Interface mutations in a nanobody designed against a bacterial fatty-acid oxidation protein

The target was the alpha subunit of a bacterial fatty-acid oxidation protein, possibly a single domain of it.

Target sequence: MESKINYETCIKKILSEYSNYKTEWSDIKLIFDDDRKHYLIVRVGWYNQKRIHTCLIHIDVCGDTIIIQENNTENLIDIELVKLGVSKDKITFGFLPPEIQQH

Starting nanobody, numbered sequentially along the chain: QVQLQESGGGLVQAGGSLRLSCAVSGISFRLSKMYWYRQAPGKQRELVAIILIGGRPYYADSAKGRFTISRDNTKNTVYLQMDNLKPEDTAVYYCNAERFSVHYWGQGTQVTVSS

The predicted pose of the binder on its target:
Amino acid sequence: MESKINYETCIKKILSEYSNYKTEWSDIKLIFDDDRKHYLIVRVGWYNQKRIHTCLIHIDVCGDTIIIQENNTENLIDIELVKLGVSKDKITFGFLPPEIQQH
Amino acid sequence: QVQLQESGGGLVQAGGSLRLSCAVSGISFRLSKMYWYRQAPGKQRELVAIILIGGRPYYADSAKGRFTISRDNTKNTVYLQMDNLKPEDTAVYYCNAERFSVHYWGQGTQVTVSS
């Protein structure tokens, strides 16, 4: 099947699995903006008088490219996307400085 | 308190090799992105290599094919193996750890490559 790969569907499928990362003291917010193609996982909560508010994963779709803007997990999001059929050369890492060549 | 301690620098002849180490404490090393930078006298600090949380490495063009970054999460240590060294590699080499977009720096280790 040579059907197109819907990046947004693949991204949301992967990120939706992170809802199970909630803890007794924190929730996981899935923030999916299909209009601007921004997809985020944010942990929010309180632990022992300390505020928990952090971006675990941030992925953008820009044209024909998926940009992993942030990944603060051990999971290799680019490999998970490739397993769903996304071409490796369409995935970049936004947190790598421009002088690093991602080829 | 976060601490990064580089070691393994020194004087070496061109064509030689050095292995830098950076021991990290005070943060979760396993969940940190790790970087090597360098700065030659009178030049801007430049990135040399990155190793991601999952262990995937990336290199600046100047380092590709000659340098290898690696990490050992059981020792909380990142390494830079530098082979086929050139006088242009002479610089202070800095270890950097990033967790949740906050960067922590070591004090650096001098590498001097003589011709």

The site combined strand residues T54, C55, E70, N71 and F93 with two loop stretches on the target, the largely polar N72–L76 and the more hydrophobic F95–I100. Structures and outcomes were all computed, so each verdict reflects a predicted interface and not an experiment. Each trial was built on and compared with the template, the best design up to that point. Mutated residues are always the binder's.

Trial 1. G54→Y replaced a CDR2 glycine that only grazed target E74 and L76. The modelled interface deteriorated. No reliable binding pose emerged, possibly because a rigid aromatic ring was hard to accommodate against this target loop.

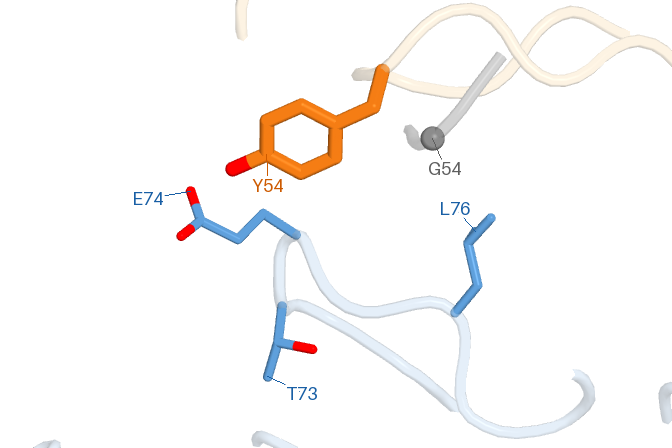
G54→Y near target T73, E74 and L76, with the old side chain gray, the new one orange and target residues blue. Dashes in these pictures mark polar contacts in a single prediction; the text follows the consensus of the predictions, so the two can differ.

Trial 2. K33→Y + F100→N altered CDR1 and CDR3. K33 had formed a salt bridge with target E70, hydrogen-bonded to N72 and packed on F95, while F100 had rested on target T54 and N72. Predicted affinity was essentially unchanged, and the template stayed. Y33 kept the F95 contact and hydrogen-bonded to the target's N71 backbone, but N100 scarcely reached N72. Binder S101 gained a hydrogen bond to target E70, and binder E98 no longer crowded that like charge, so gains may have offset losses.

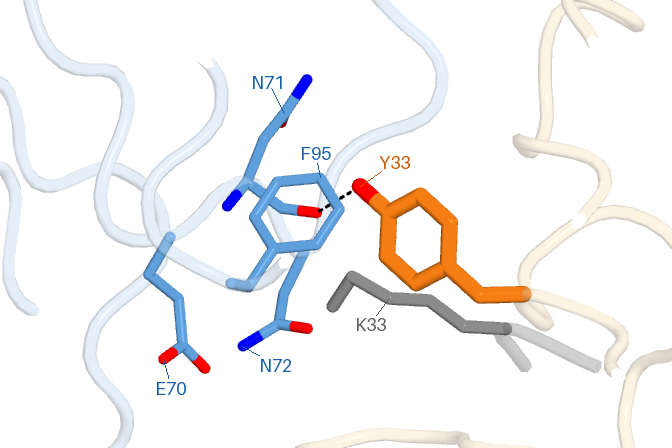
K33→Y beside target E70, N71, N72 and F95.

Trial 3. R56→K changed the CDR2 residue that formed a salt bridge with target D78. Predicted affinity was lower, and the complex could not be placed with confidence. Positive charge alone was evidently not enough to replace arginine.

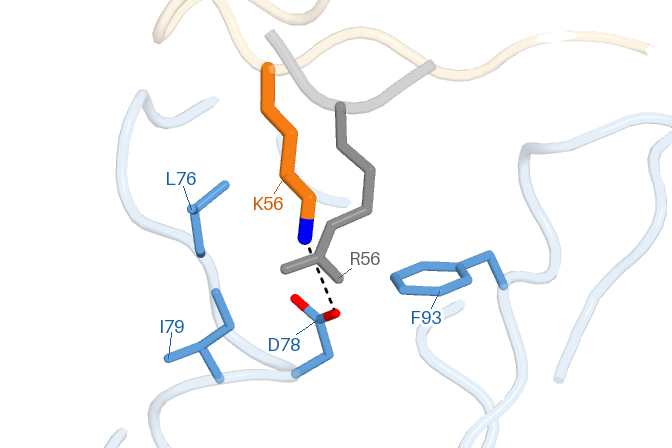
R56→K near target L76, D78, I79 and F93.

Trial 4. G54→L put a branched hydrophobic side chain where glycine had brushed target E74 and L76. The modelled interaction got weaker, with no dependable pose. Like tyrosine, leucine may have added bulk poorly matched to a mostly polar loop.

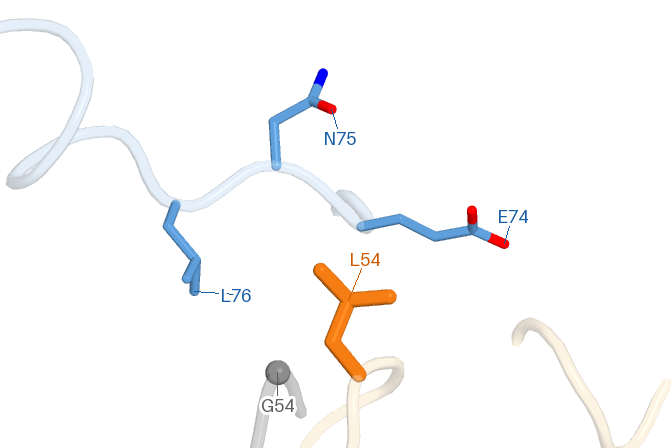
G54→L near target E74, N75 and L76.

Trial 5. R56→Q exchanged the binder's partner for target D78 for a neutral amide. The modelled interface deteriorated and the pose became uncertain, leaving no contacts to explain the result.

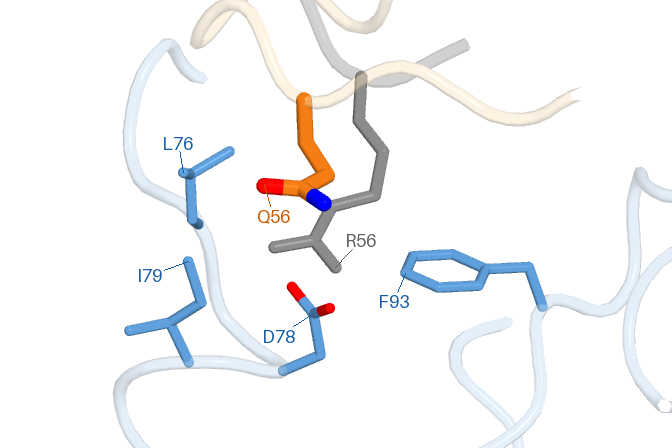
R56→Q near target L76, D78, I79 and F93.

Trial 6. L52→V + R56→T shortened two CDR2 side chains, which had respectively packed on target F95 and paired with D78. Predicted affinity was much higher, and this design became the template. V52 still packed on F95, T56 made no consistent contact, and binder K33 lost its hydrogen bond to target N72. The contacts did not explain the gain, and neither mutation could be credited alone. The D78 salt bridge was, however, dispensable in this combination.

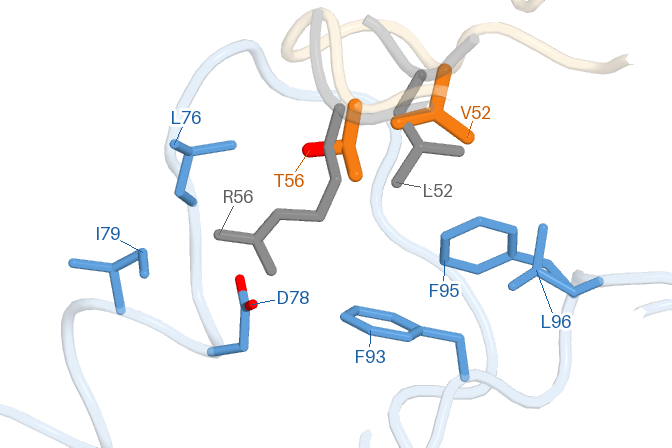
L52→V + R56→T near target L76, D78, F93, F95 and L96.

Trial 7. F29→V + V52→L changed a CDR1 residue with no lasting target contact and restored leucine where valine lay on target F95. The modelled interaction got weaker. V29 stayed out of contact and L52 packed on F95, but binder I50 lost target P97. The larger leucine may have disturbed neighboring packing, although an indirect effect of F29→V could not be excluded.

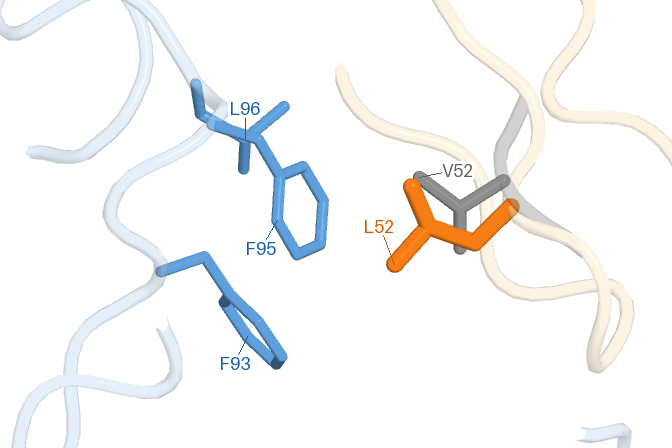
V52→L beside target F93, F95 and L96.

Trial 8. V52→N placed an amide at the position that packed on target F95. Predicted affinity was far lower, and no credible pose remained. A polar group probably paid a desolvation cost against the phenyl ring that valine and leucine did not.

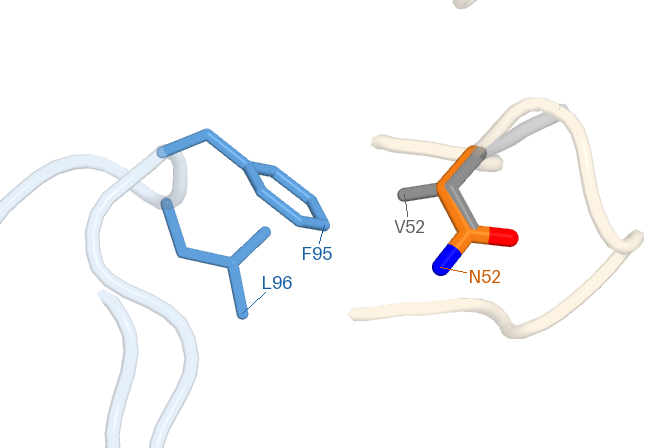
V52→N, laid onto the earlier design's pose, beside target F95 and L96.

Trial 9. I50→V trimmed a carbon from the CDR2 residue resting on target P97. The modelled interface deteriorated. V50 touched L96 instead, and although binder Y58 picked up target Q102, binder R30 and I53 stopped packing on E74. Isoleucine's shape may have helped seat the nanobody across both target loops.

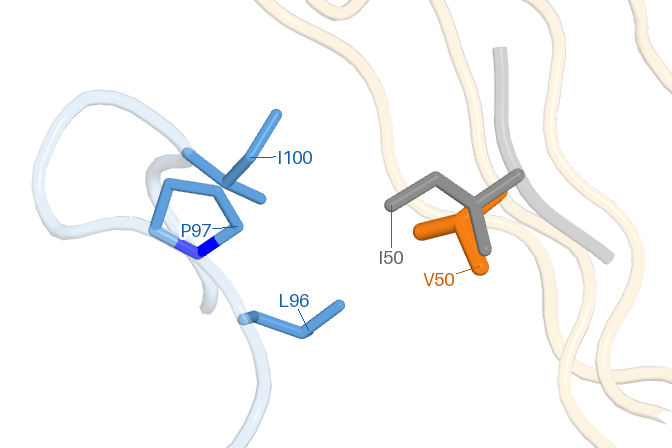
I50→V near target L96, P97 and I100.

Trial 10. G54→Q introduced a long, neutral polar side chain where glycine now only skimmed target L76. The modelled interaction got stronger, and the mutation entered the template. Q54 hydrogen-bonded to the backbone of target N71 and T73 and packed on E74 and L76. Its flexible stem and terminal amide probably suited the loop's backbone in a way tyrosine and leucine could not, though those had been tested on an earlier template.

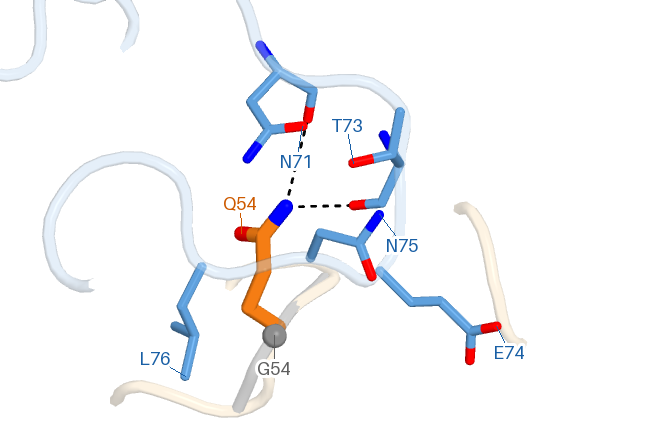
G54→Q beside target N71, T73, E74, N75 and L76.

Trial 11. Y35→N + I50→M replaced a CDR1 tyrosine without a stable target contact and the isoleucine on target P97. The modelled interface deteriorated sharply. M50 still packed on P97 and N35 made no steady contact, while framework L47 lost target E99. Either the loss of the ring or the more flexible methionine could have loosened this hydrophobic patch.

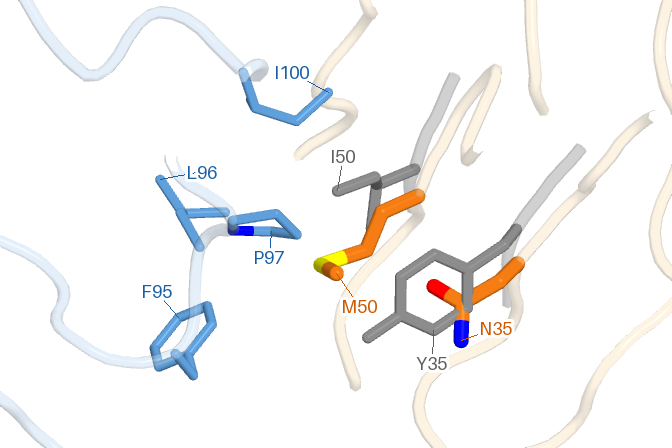
I50→M + Y35→N near target F95, L96, P97 and I100.

Trial 12. Y58→W enlarged the CDR2 ring that lay on target L96 and I100. Predicted affinity was much lower. W58 packed on L96 and P97 and hydrogen-bonded to the P97 backbone, but the pose shifted. Binder Q54 gained hydrogen bonds, whereas L47 lost target E99 and I100, and R30 stopped packing on E74. The indole seemed to make its contacts at the expense of the overall fit.

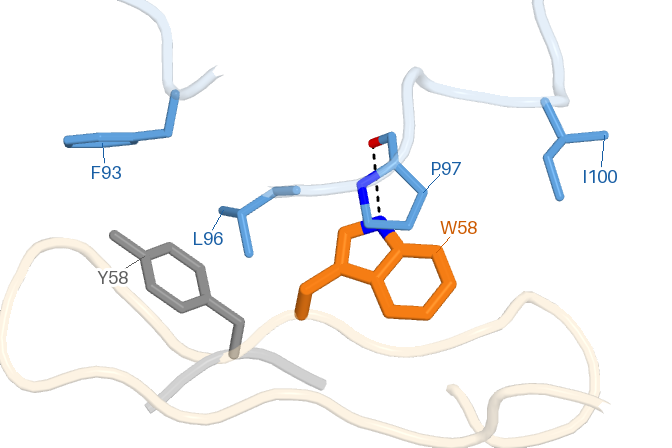
Y58→W beside target F93, L96, P97 and I100.

Trial 13. Y58→R swapped the same ring on target L96 and I100 for a flexible cation. The modelled interaction got far weaker. R58 retained both partners and added packing and a hydrogen bond with target Q102, but binder R30, L47 and I50 lost their packing on E74, E99 and P97, respectively. Together with trial 12, this suggested that tyrosine's size and shape supported the surrounding contacts.

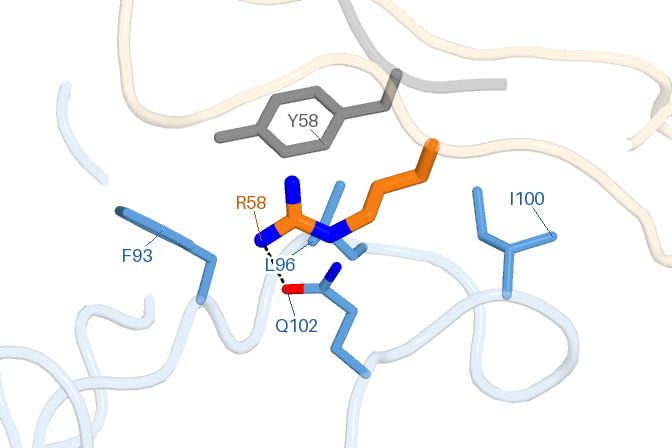
Y58→R beside target F93, L96, I100 and Q102.

Trial 14. Q54→D + F100→W changed the glutamine bonded to the target's N71 and T73 backbone and the phenylalanine on target T54 and N72. The modelled interface deteriorated severely, and no trustworthy pose was found. Aspartate is shorter, cannot donate the amide's hydrogen bonds and might be repelled by target E74, but the bulkier tryptophan could also have been responsible.

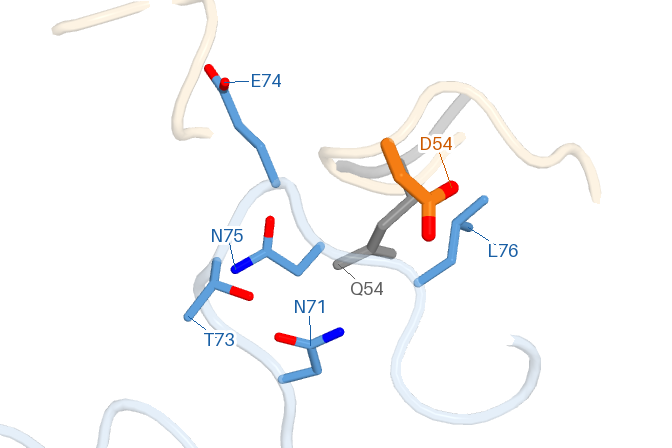
Q54→D near target N71, T73, E74, N75 and L76.

Trial 15. F100→G removed the CDR3 ring covering target T54 and N72. Predicted affinity was lower. G100 held no contact, and binder L31 lost target E74. The ring probably supplied useful packing, a loss that other changes may have masked in trial 2.

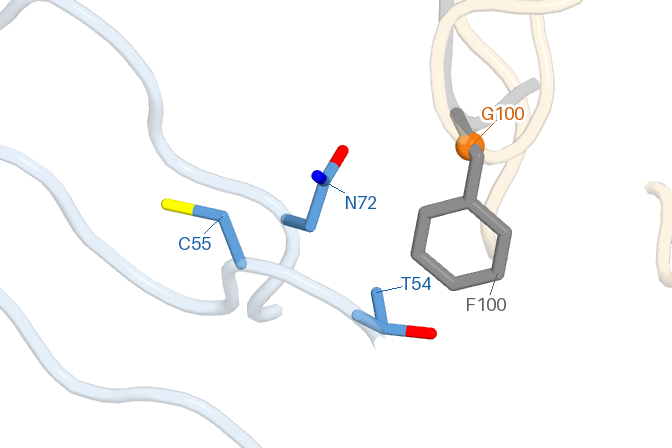
F100→G near target T54, C55 and N72.

Trial 16. K33→R altered the CDR1 lysine that paired with target E70 and packed on F95. The modelled interface improved, and the mutation was carried forward. R33 kept both interactions, and binder Y35 now packed on target P97. The broad, planar guanidinium group may have fitted better between the carboxylate and the aromatic ring.

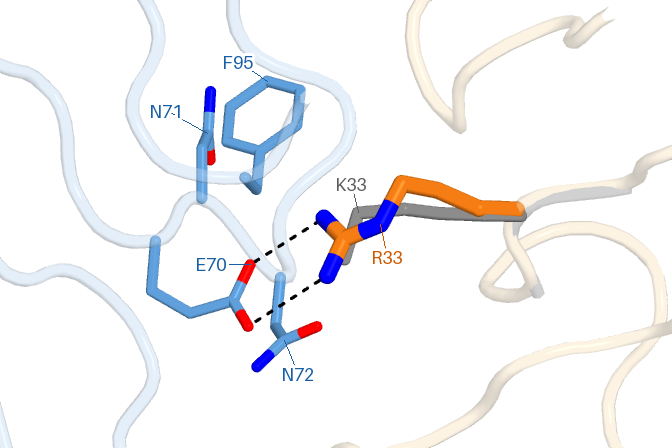
K33→R beside target E70, N71, N72 and F95.

Trial 17. Y35→I + I53→V replaced the tyrosine now on target P97 and the CDR2 isoleucine on N72 and E74. The modelled interaction got much weaker. I35 had no steady partner, and V53 retained only E74. Both smaller side chains gave up packing, which probably mattered, but their effects could not be separated.

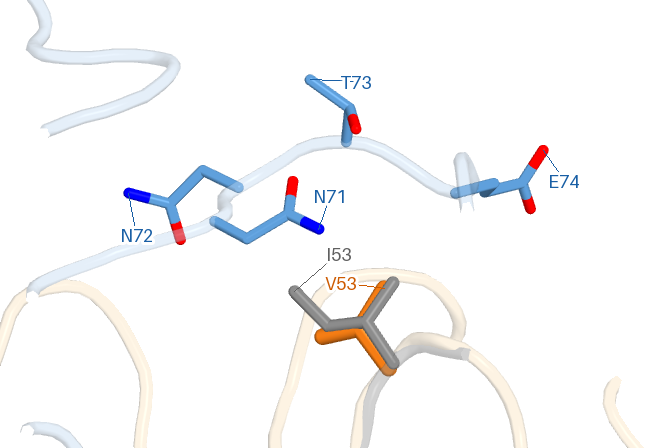
I53→V near target N71, N72, T73 and E74.

Trial 18. R30→M removed the charge from the CDR1 arginine that packed against target E74 and formed a salt bridge with it. Predicted affinity was lower. M30 hardly touched E74, and binder L31 and I53 lost it too, suggesting that the ion pair held neighboring residues against the target.

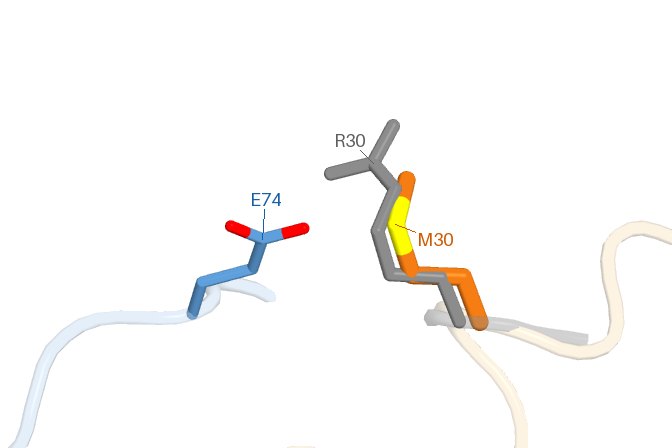
R30→M near target E74.

Trial 19. R30→L put a shorter, branched hydrophobic residue in place of the same partner of target E74. The modelled interface deteriorated markedly. L30 made only a glancing contact, and binder L31 and I53 again left E74. Losing the salt bridge plausibly harmed both variants, but the contacts did not show why leucine fared worse than methionine.

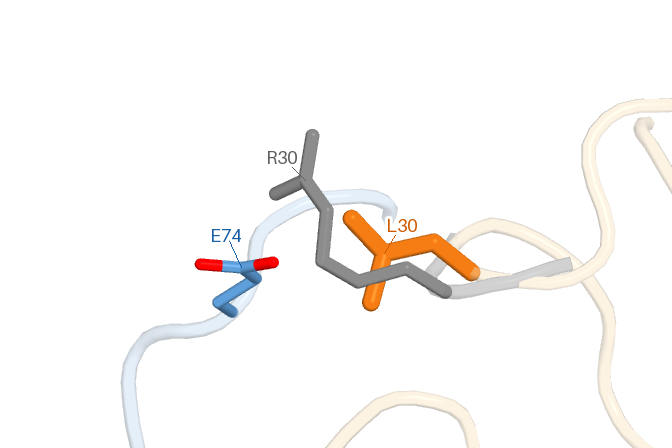
R30→L near target E74.

The best design came from trial 16 and carried K33→R + L52→V + G54→Q + R56→T. Its interface was confidently modelled, and its predicted affinity was far higher than the starting nanobody's.

Final sequence: QVQLQESGGGLVQAGGSLRLSCAVSGISFRLSRMYWYRQAPGKQRELVAIIVIQGTPYYADSAKGRFTISRDNTKNTVYLQMDNLKPEDTAVYYCNAERFSVHYWGQGTQVTVSS

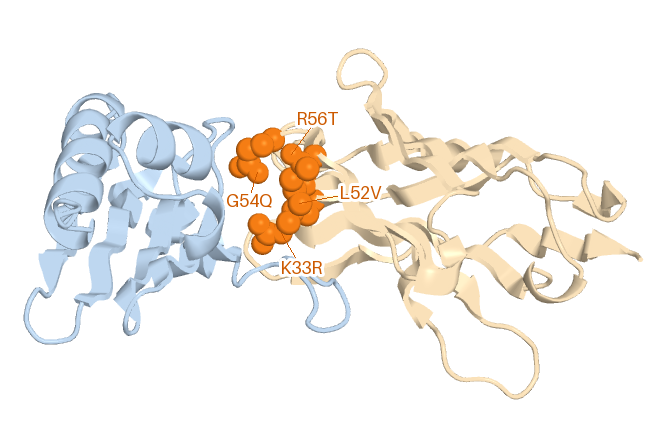
The final complex, with the target pale blue, the binder pale orange and side chains that differ from the start as orange spheres.

Along the target's polar loop, the predictions favored arginine at binder positions 30 and 33, paired with target E74 and E70, and glutamine at 54 to hydrogen-bond with the target's N71 and T73 backbone. Binder L31 and I53 packed alongside them, and the ring of F100 covered target T54 and N72.

On the hydrophobic stretch, they favored a small nonpolar residue at binder position 52 against target F95, isoleucine at 50 on P97, and tyrosine at 58 on L96 and I100, with binder Y35 and L47 completing the patch. Valine at 52 was supported only by paired mutations, and threonine at 56 only in its company.

The predictions argued against uncharged hydrophobic residues at binder position 30, asparagine at 52, tyrosine or leucine at 54, lysine or glutamine at 56, and trimming I50 or F100. They also disfavored tryptophan or arginine at 58, where a new hydrogen bond came with lost packing elsewhere in the interface.